# Minibinder design against an Omp19 domain protein

The target is an alkaline proteinase inhibitor/outer membrane lipoprotein Omp19 domain-containing protein from Methylobacteriaceae.

Target sequence: MSLAGFVRAAGLALGLAASAAEAGLSDYQGAWLLSGRGCAEVYSSSGKGTAFKTPLDIFAPAFVISGKQLRTPMASCRIRSIRPVGDRQRLVLDCANGVAANDVTVLLATAPNGALRRYYSDQDPTGVDYQRCAK

Starting binder sequence: MTEEQQRRIRRFLEEQYEKVMRQIEEVRAAGDPDEARLRRLVRRAAWLEEMLREVARGEIPSSAFFPPPE

Co-folded model of the target and the binder:
């Protein structure tokens, strides 16, 4: 009868739970840009920064996730919730800019090679891929 | 959506639409127009037109916060 066997089982269970939660949030962190566009067109530090270049292109197909904050060229958002919907994550965002405030829903999933896939609705089978320009 | 908020959003979108239309005119007037840039500008104009339709229906367009790709 070994205390080591019991301790190993308990440690693994706790470690897996913590890792899964952090990995889910970690996979979405970063400065993202529609694949096929150049990071240096949109992001500071020759495309390696997380700040948008000046002058700002409000139409850039880009967003930055940092902690619970999501920034687009047009808005600053707080991620209020993230919930699984099939193989995707539904994010509800509290967004505001100088003109208005509203709730926004975004559907995301991780994709191969460190890309992020955005879907426009539950019925969108394809989505579009975003590259990570910076961590 | 309040009437004041609707007026503010509409004004903002109309200003952006005018800017995009001027940029389209500039690209077309160039001696060797950049076709990729022109296509992007035309898509932005269409996007703004759709947002203006949403505002006219009393809706706050979600695209004003999280733009669609392209």
């Amino acid at each position: 009868m070994s205390l080591a066997g019991f301790v190993r089982a308990a440690g693994l269970a706790l470690g897996l739970a913590a890792s899964a939660a952090e990995a889910g949030l970690s996979d979405y962190q970063g400065a993202w840009l529609l694949s096929g566009r150049g990071c240096a067109e949109v992001y500071s530090s020759s495309g390696k920064g997380t700040a948008f270049k000046t002058p700002l292109d409000i139409f850039a197909p880009a967003f930055v996730i940092s902690g619970k904050q999501l920034r687009t060229p047009m808005a600053s958002c707080r991620i209020r919730s993230i919930r699984p919907v099939g193989d995707r994550q539904r994010l509800v965002l509290d967004c505001a800019n100088g003109v208005a405030a509203n709730d926004v829903t975004v559907l995301l999933a991780t994709a191969p090679n460190g890309a992020l896939r955005r879907y426009y609705s539950d019925q969108d089978p394809t989505g579009v891929d975003y590259q990570r320009c910076a961590k | 959506m309040t009437e004041e908020q609707q007026r503010r959003i509409r004004r903002f979108l109309e200003e952006q639409y005018e800017k995009v239309m001027r940029q389209i005119e500039e690209v077309r007037a160039a001696g060797d127009p950049d076709e990729a840039r022109l296509r992007r500008l035309v898509r932005r104009a269409a996007w703004l037109e759709e947002m203006l339709r949403e505002v006219a229906r009393g809706e706050i367009p979600s695209s004003a916060f999280f733009p669609p790709p392209e």

All structures and effects on binding here are a model's predictions, plausible but not measured.

## The binder's C-terminal loop and helices

The binder variant Ser63 to Glu gives a predicted gain in affinity. This loop position only grazes target Met74, whether it holds Ser or Glu, and binder Val20 loses its contact with target Phe59, so the contacts do not explain the gain. The variant becomes the template, the design on which further mutations are made.

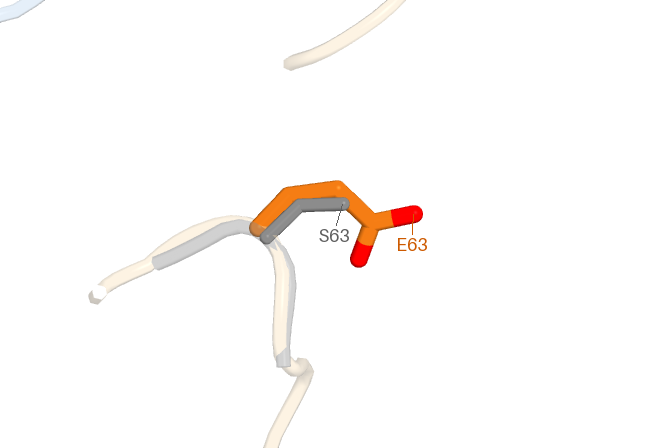
Binder Ser63 to Glu, with the old side chain in gray and the new one in orange; target residues, blue in the close-ups, are too distant to be drawn here. Throughout, dashed lines are the polar contacts of just the one model drawn; some don't hold up in repeat predictions, and the text doesn't count them.

With Ile9 to Tyr, Phe12 to Val and Arg44 to Tyr, the binder is predicted to hold the target far less firmly. In the template's first helix, Ile9 rests on target Ala100 and Phe12 on target Met74 and Val99. In the second helix, Arg44 forms a salt bridge with target Asp57 and lies against Phe59. The variant cannot be placed reliably on the target. A smaller residue at 12 and the missing charge at 44 are both plausible causes, and the template is kept.

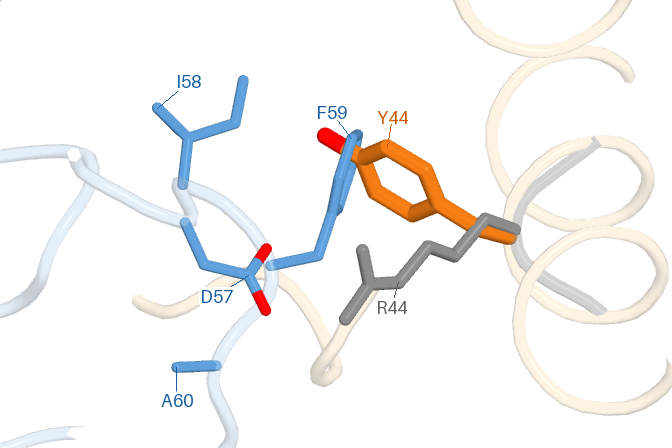
Binder Arg44 to Tyr, laid onto the template's pose, with target Asp57, Ile58, Phe59 and Ala60.

The combination of Phe66 to Asp, Pro67 to Phe and Pro69 to Glu appears severely detrimental to predicted binding. Binder Phe66 normally sits among target Phe63, Leu70, Thr72, Leu93, Val106 and Arg118. Binder Pro67 meets target Phe59 and Thr72 and hydrogen-bonds through its backbone to Arg118, while Pro69 covers target Leu34, Tyr120 and Val128. No dependable complex emerges, probably because carboxylates suit these largely nonpolar surfaces poorly and the loop loses the stiffness of its prolines. The mutations are dropped.

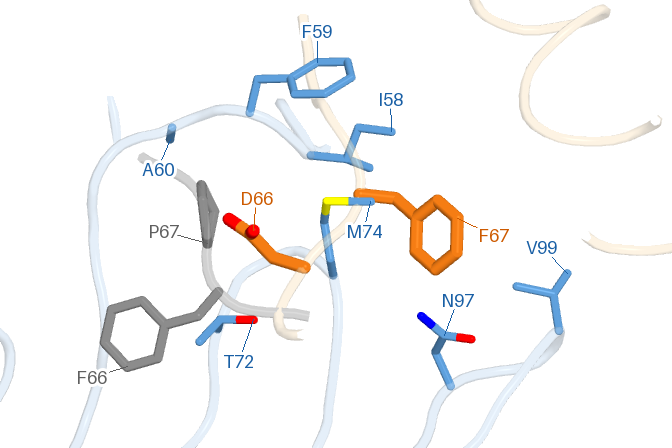
Binder Phe66 to Asp and Pro67 to Phe, laid onto the template's pose, with target Ile58, Phe59, Ala60, Thr72, Met74, Asn97 and Val99.

## The helices beside target Met74 and Val99

With Phe12 to Trp, the binder's predicted affinity stays about where it was. The larger ring keeps target Met74 and Val99 and also reaches Ile58. This nonpolar patch seems to accept either aromatic residue, and the template retains Phe12.

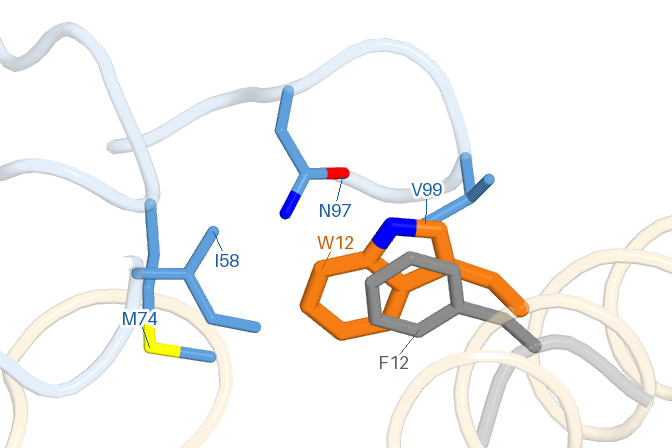
Binder Phe12 to Trp, with target Ile58, Met74, Asn97 and Val99.

Phe12 to Trp together with Glu54 to Arg favors binding in the model. Trp12 again spans target Ile58, Met74 and Val99, while position 54, in the second helix, has no lasting contact with the target before or after. New hydrogen bonds join binder Arg8 to the backbone of target Val99, and the backbone of binder Phe66 to target Arg118. Binder Arg40 is also no longer near the like-charged target Arg37, though the loop gives up contacts with target Leu93 and Thr72. Since Trp12 alone was neutral, Arg54 or the pairing probably helps indirectly. Both mutations enter the template.

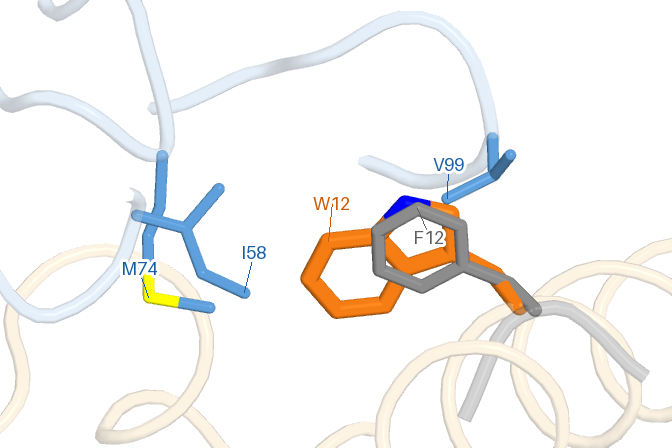
Binder Phe12 to Trp in the paired variant, with target Ile58, Met74 and Val99.

## The loop against the target's strands

Predicted engagement of the target wanes sharply in the variant with Arg57 to Gln, Ile60 to Asp and Phe66 to Tyr. Binder Arg57 has no regular partner on the target, but Ile60 lies against target Asn102 and hydrogen-bonds to it through the backbone. Phe66 occupies the mostly hydrophobic pocket around target Phe63, Leu70 and Val106. The model finds no convincing placement for the variant. Burying a hydroxyl at 66 or adding a charge at 60 could each be costly, and the template stands.

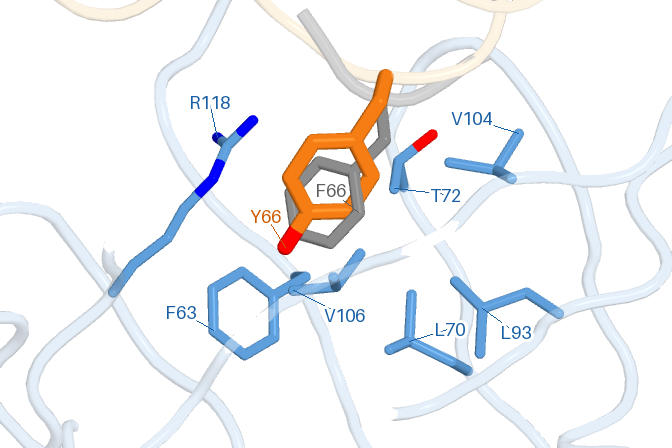
Binder Phe66 to Tyr, with target Phe63, Leu70, Thr72, Leu93, Val104, Val106 and Arg118.

The variant combining Phe65 to Trp and Glu70 to Ser shows a large predicted loss of affinity. Binder Phe65 nestles among target Ala75, Cys95, Ala96, Asn97, Ala100, Ala101, Asn102 and Val104, with a backbone hydrogen bond to Thr72. Trp keeps that bond and adds one to Asn102, but loses Ala96 and Ala101, and binder Ile60 loses its own bond to Asn102. Position 70 makes only glancing contacts as either residue. The indole may be too bulky for the site, although its effect is not isolated. Neither mutation is kept.

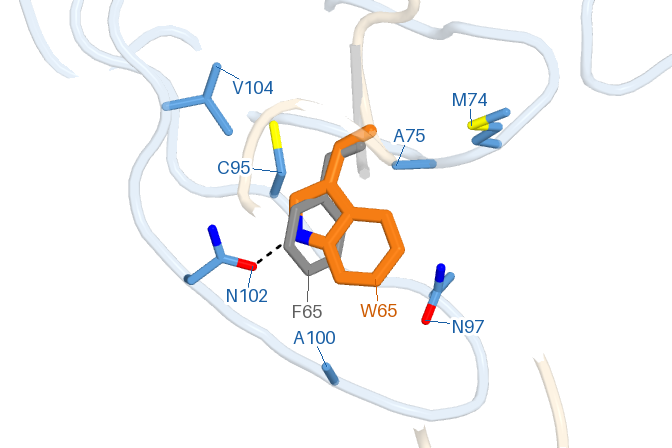
Binder Phe65 to Trp, with target Met74, Ala75, Cys95, Asn97, Ala100, Asn102 and Val104.

With Pro68 to Asp, the binder is expected to hold the target less firmly. Asp keeps proline's contact with target Tyr120 and adds a salt bridge to Arg118. However, the bond from the backbone of binder Phe66 to that arginine disappears, as does the one from binder Arg8 to target Val99. The charge pair apparently does not make up for these bonds or for proline's rigidity, so Pro68 stays.

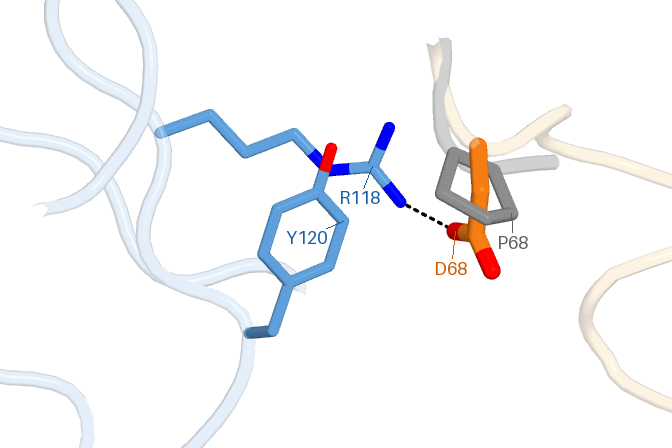
Binder Pro68 to Asp, with target Arg118 and Tyr120.

## Around target Met74, and the binder's N-terminus

Trp12 to Val appears strongly detrimental to computed binding. Where Trp covers target Ile58, Met74 and Val99, Val only skims Val99. The salt bridge from binder Arg44 to target Asp57 is lost too, along with hydrogen bonds from binder Arg8 and Phe66. This patch seems to need a large side chain such as Phe or Trp, which may also explain part of the earlier loss involving Val12. The template keeps Trp12.

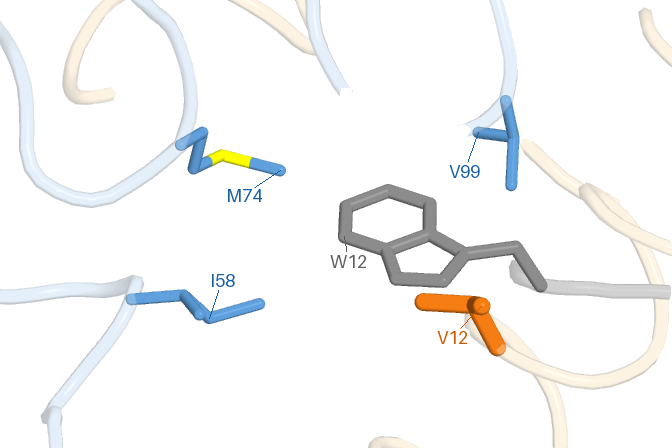
Binder Trp12 to Val, with target Ile58, Met74 and Val99.

With Ala64 to Leu, the binder's predicted affinity rises. Ala lightly brushes target Met74, and Leu brushes both Met74 and Asn97. Binder Ile9 gains contact with target Val99 as Arg8 loses its bond there. A little more nonpolar cover at the edge of the site may help, though such faint contacts are a weak explanation. Leu64 joins the template.

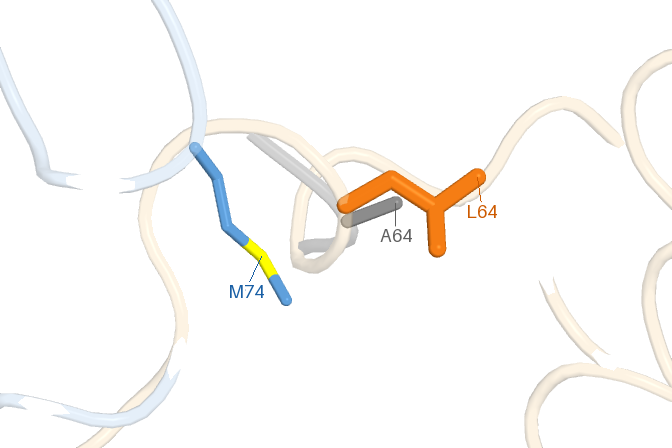
Binder Ala64 to Leu, with target Met74.

Thr2 to Ser has an essentially neutral influence on predicted binding. This position at the binder's N-terminus makes no sustained contact with the target in either form, and the chemical change is small. The template retains Thr2.

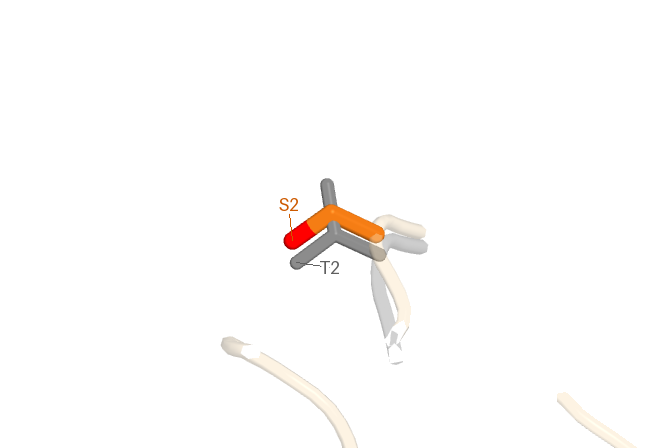
Binder Thr2 to Ser, with no target residue near enough to be drawn.

## The site around target Cys95 and Asn97

Modelled engagement of the target falls steeply with Leu64 to Val and Phe65 to Met. Val makes the same faint contacts as Leu with target Met74 and Asn97. Met keeps the backbone bond to target Thr72 and most of the neighbors of Phe65, losing Asn102. A flexible chain may fill this site less well than a flat ring, but the shorter, branched Val could also contribute. The template is unchanged.

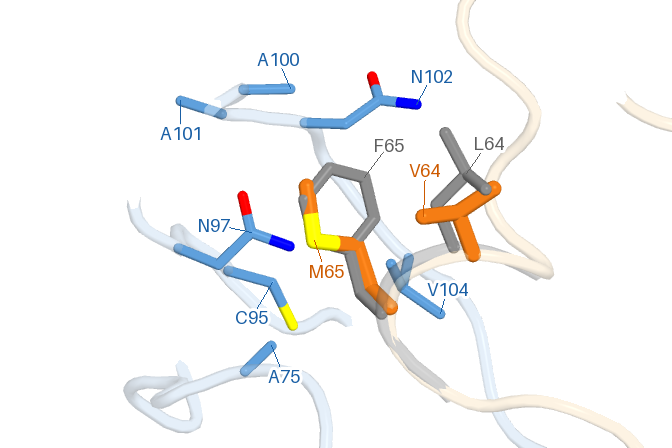
Binder Phe65 to Met and Leu64 to Val, with target Ala75, Cys95, Asn97, Ala100, Ala101, Asn102 and Val104.

The variant with Leu48 to Ser, Leu64 to Arg and Phe65 to Leu gives a large predicted drop in affinity. It replaces the second-helix leucine resting on target Phe59, puts a charge where Leu64 borders target Met74, and removes the ring that sits by target Cys95. Its position on the target is too uncertain for new contacts to be read or the causes separated, and it is set aside.

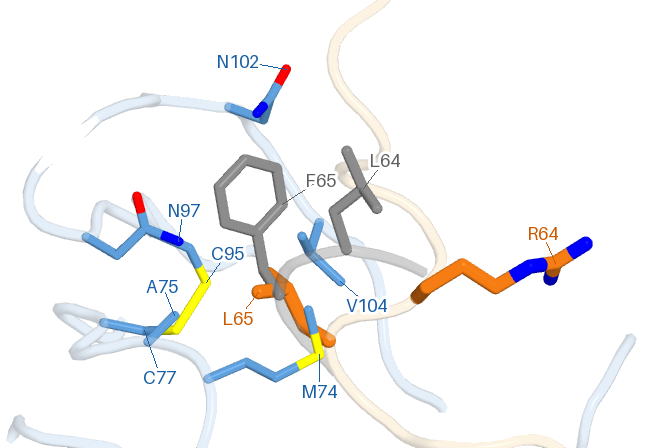
Binder Phe65 to Leu and Leu64 to Arg, with target Met74, Ala75, Cys77, Cys95, Asn97, Asn102 and Val104.

With Arg44 to Glu, Ser62 to Asn and Phe65 to Tyr, the binder is computed to hold the target much less firmly. Glu44 still meets target Phe59, but a like-charge encounter replaces the salt bridge to Asp57. Asn62 sits only loosely by target Val104, where Ser fitted closely, and Tyr65 loses target Ala101. The backbone bond from binder Phe66 to target Arg118 also goes. Repulsion and an unwelcome hydroxyl are both reasonable suspects, and none of the mutations is carried forward.

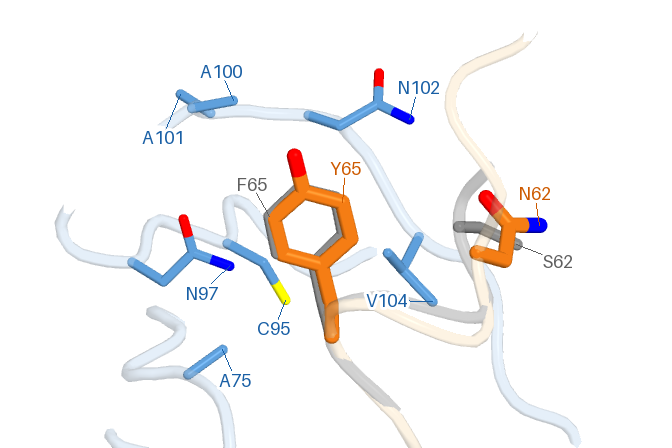
Binder Phe65 to Tyr and Ser62 to Asn, with target Ala75, Cys95, Asn97, Ala100, Ala101, Asn102 and Val104.

## Target Arg37, Phe59 and Met74

The set of Ala36 to Glu, Leu48 to Ala and Glu70 to Asp appears beneficial to predicted binding. Binder position 36 has no persistent target contact either way, and Ala48 gives up leucine's contact with target Phe59. Whereas Glu70 only grazed Phe59, Asp70 forms a salt bridge with target Arg37. Binder Pro69 trades target Tyr120 and Val128 for Pro61, and binder Arg40 comes near Arg37 again. The salt bridge is a plausible source of the gain, but no variant tests it alone. All three mutations enter the template.

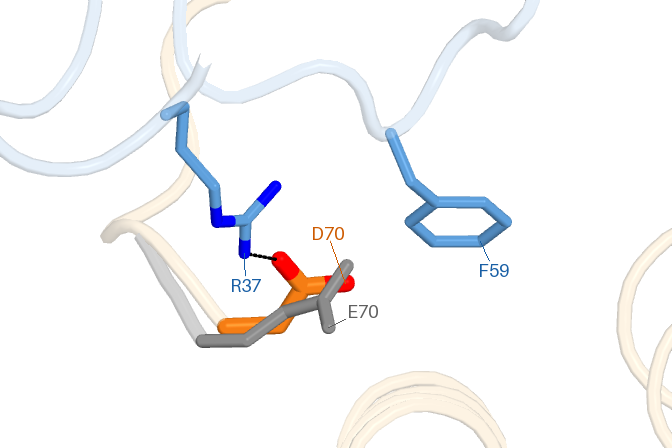
Binder Glu70 to Asp, with target Arg37 and Phe59.

With Leu64 to Lys, the binder's predicted affinity falls sharply. In the current template, the backbone of Leu64 hydrogen-bonds to target Asn97, and the Lys variant yields no trustworthy complex. Lys could in principle make the same backbone bond, so the likelier problem is a positive charge beside target Met74, consistent with the earlier loss involving Arg64. Leu64 stays.

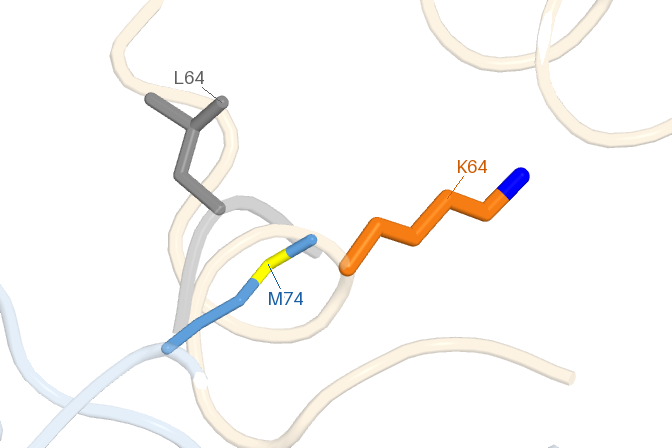
Binder Leu64 to Lys, laid onto the template's pose, with target Met74.

## The resulting design

The best design overall carries Phe12 to Trp, Ala36 to Glu, Leu48 to Ala, Glu54 to Arg, Ser63 to Glu, Ala64 to Leu and Glu70 to Asp. It is predicted to bind far better than the starting binder, with a confidently modelled interface.

Its sequence: MTEEQQRRIRRWLEEQYEKVMRQIEEVRAAGDPDEERLRRLVRRAAWAEEMLRRVARGEIPSELFFPPPD

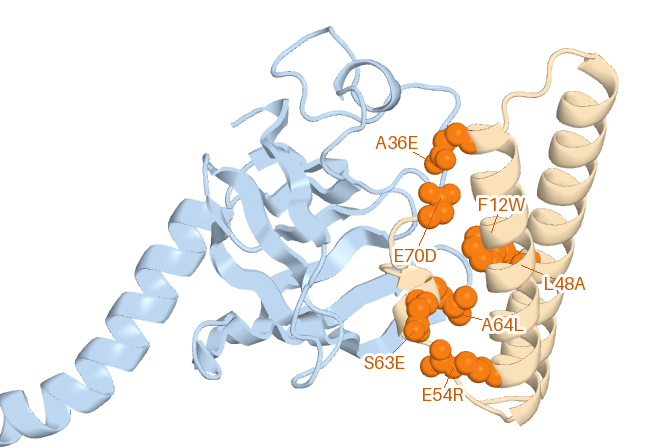
The whole complex, with the target in pale blue, the binder in pale orange and the side chains that differ from the start as orange spheres.

## What the target wants from a binder

The predictions favor a C-terminal loop that sets two phenylalanines against the target's strands: Phe65 beside target Cys95, Ala100 and Val104, and Phe66 beside target Phe63, Leu70 and Val106. Every variant replacing either does far worse, although all carry other mutations too. The loop's backbone should stay placed to bond with target Thr72, Asn97, Asn102 and Arg118. Binder position 64 favors Leu over Ala and disfavors Lys, and position 68 favors Pro over Asp, even though Asp makes a salt bridge.

On the helices, the predictions favor a large aromatic residue at binder position 12 over target Ile58 and Val99, supported by Ile9. Binder Val20, Arg44 and Trp47 cover target Phe59, and Leu48 appears dispensable. The best design also pairs binder Arg44 with target Asp57 and binder Asp70 with target Arg37, and it keeps Arg54 and Glu63, whose contacts do not explain their apparent benefit.

The changes to avoid, on these predictions, are a small side chain at binder position 12, a positive charge at 64, and probably an acid at 44 or any replacement of the phenyl rings at 65 and 66.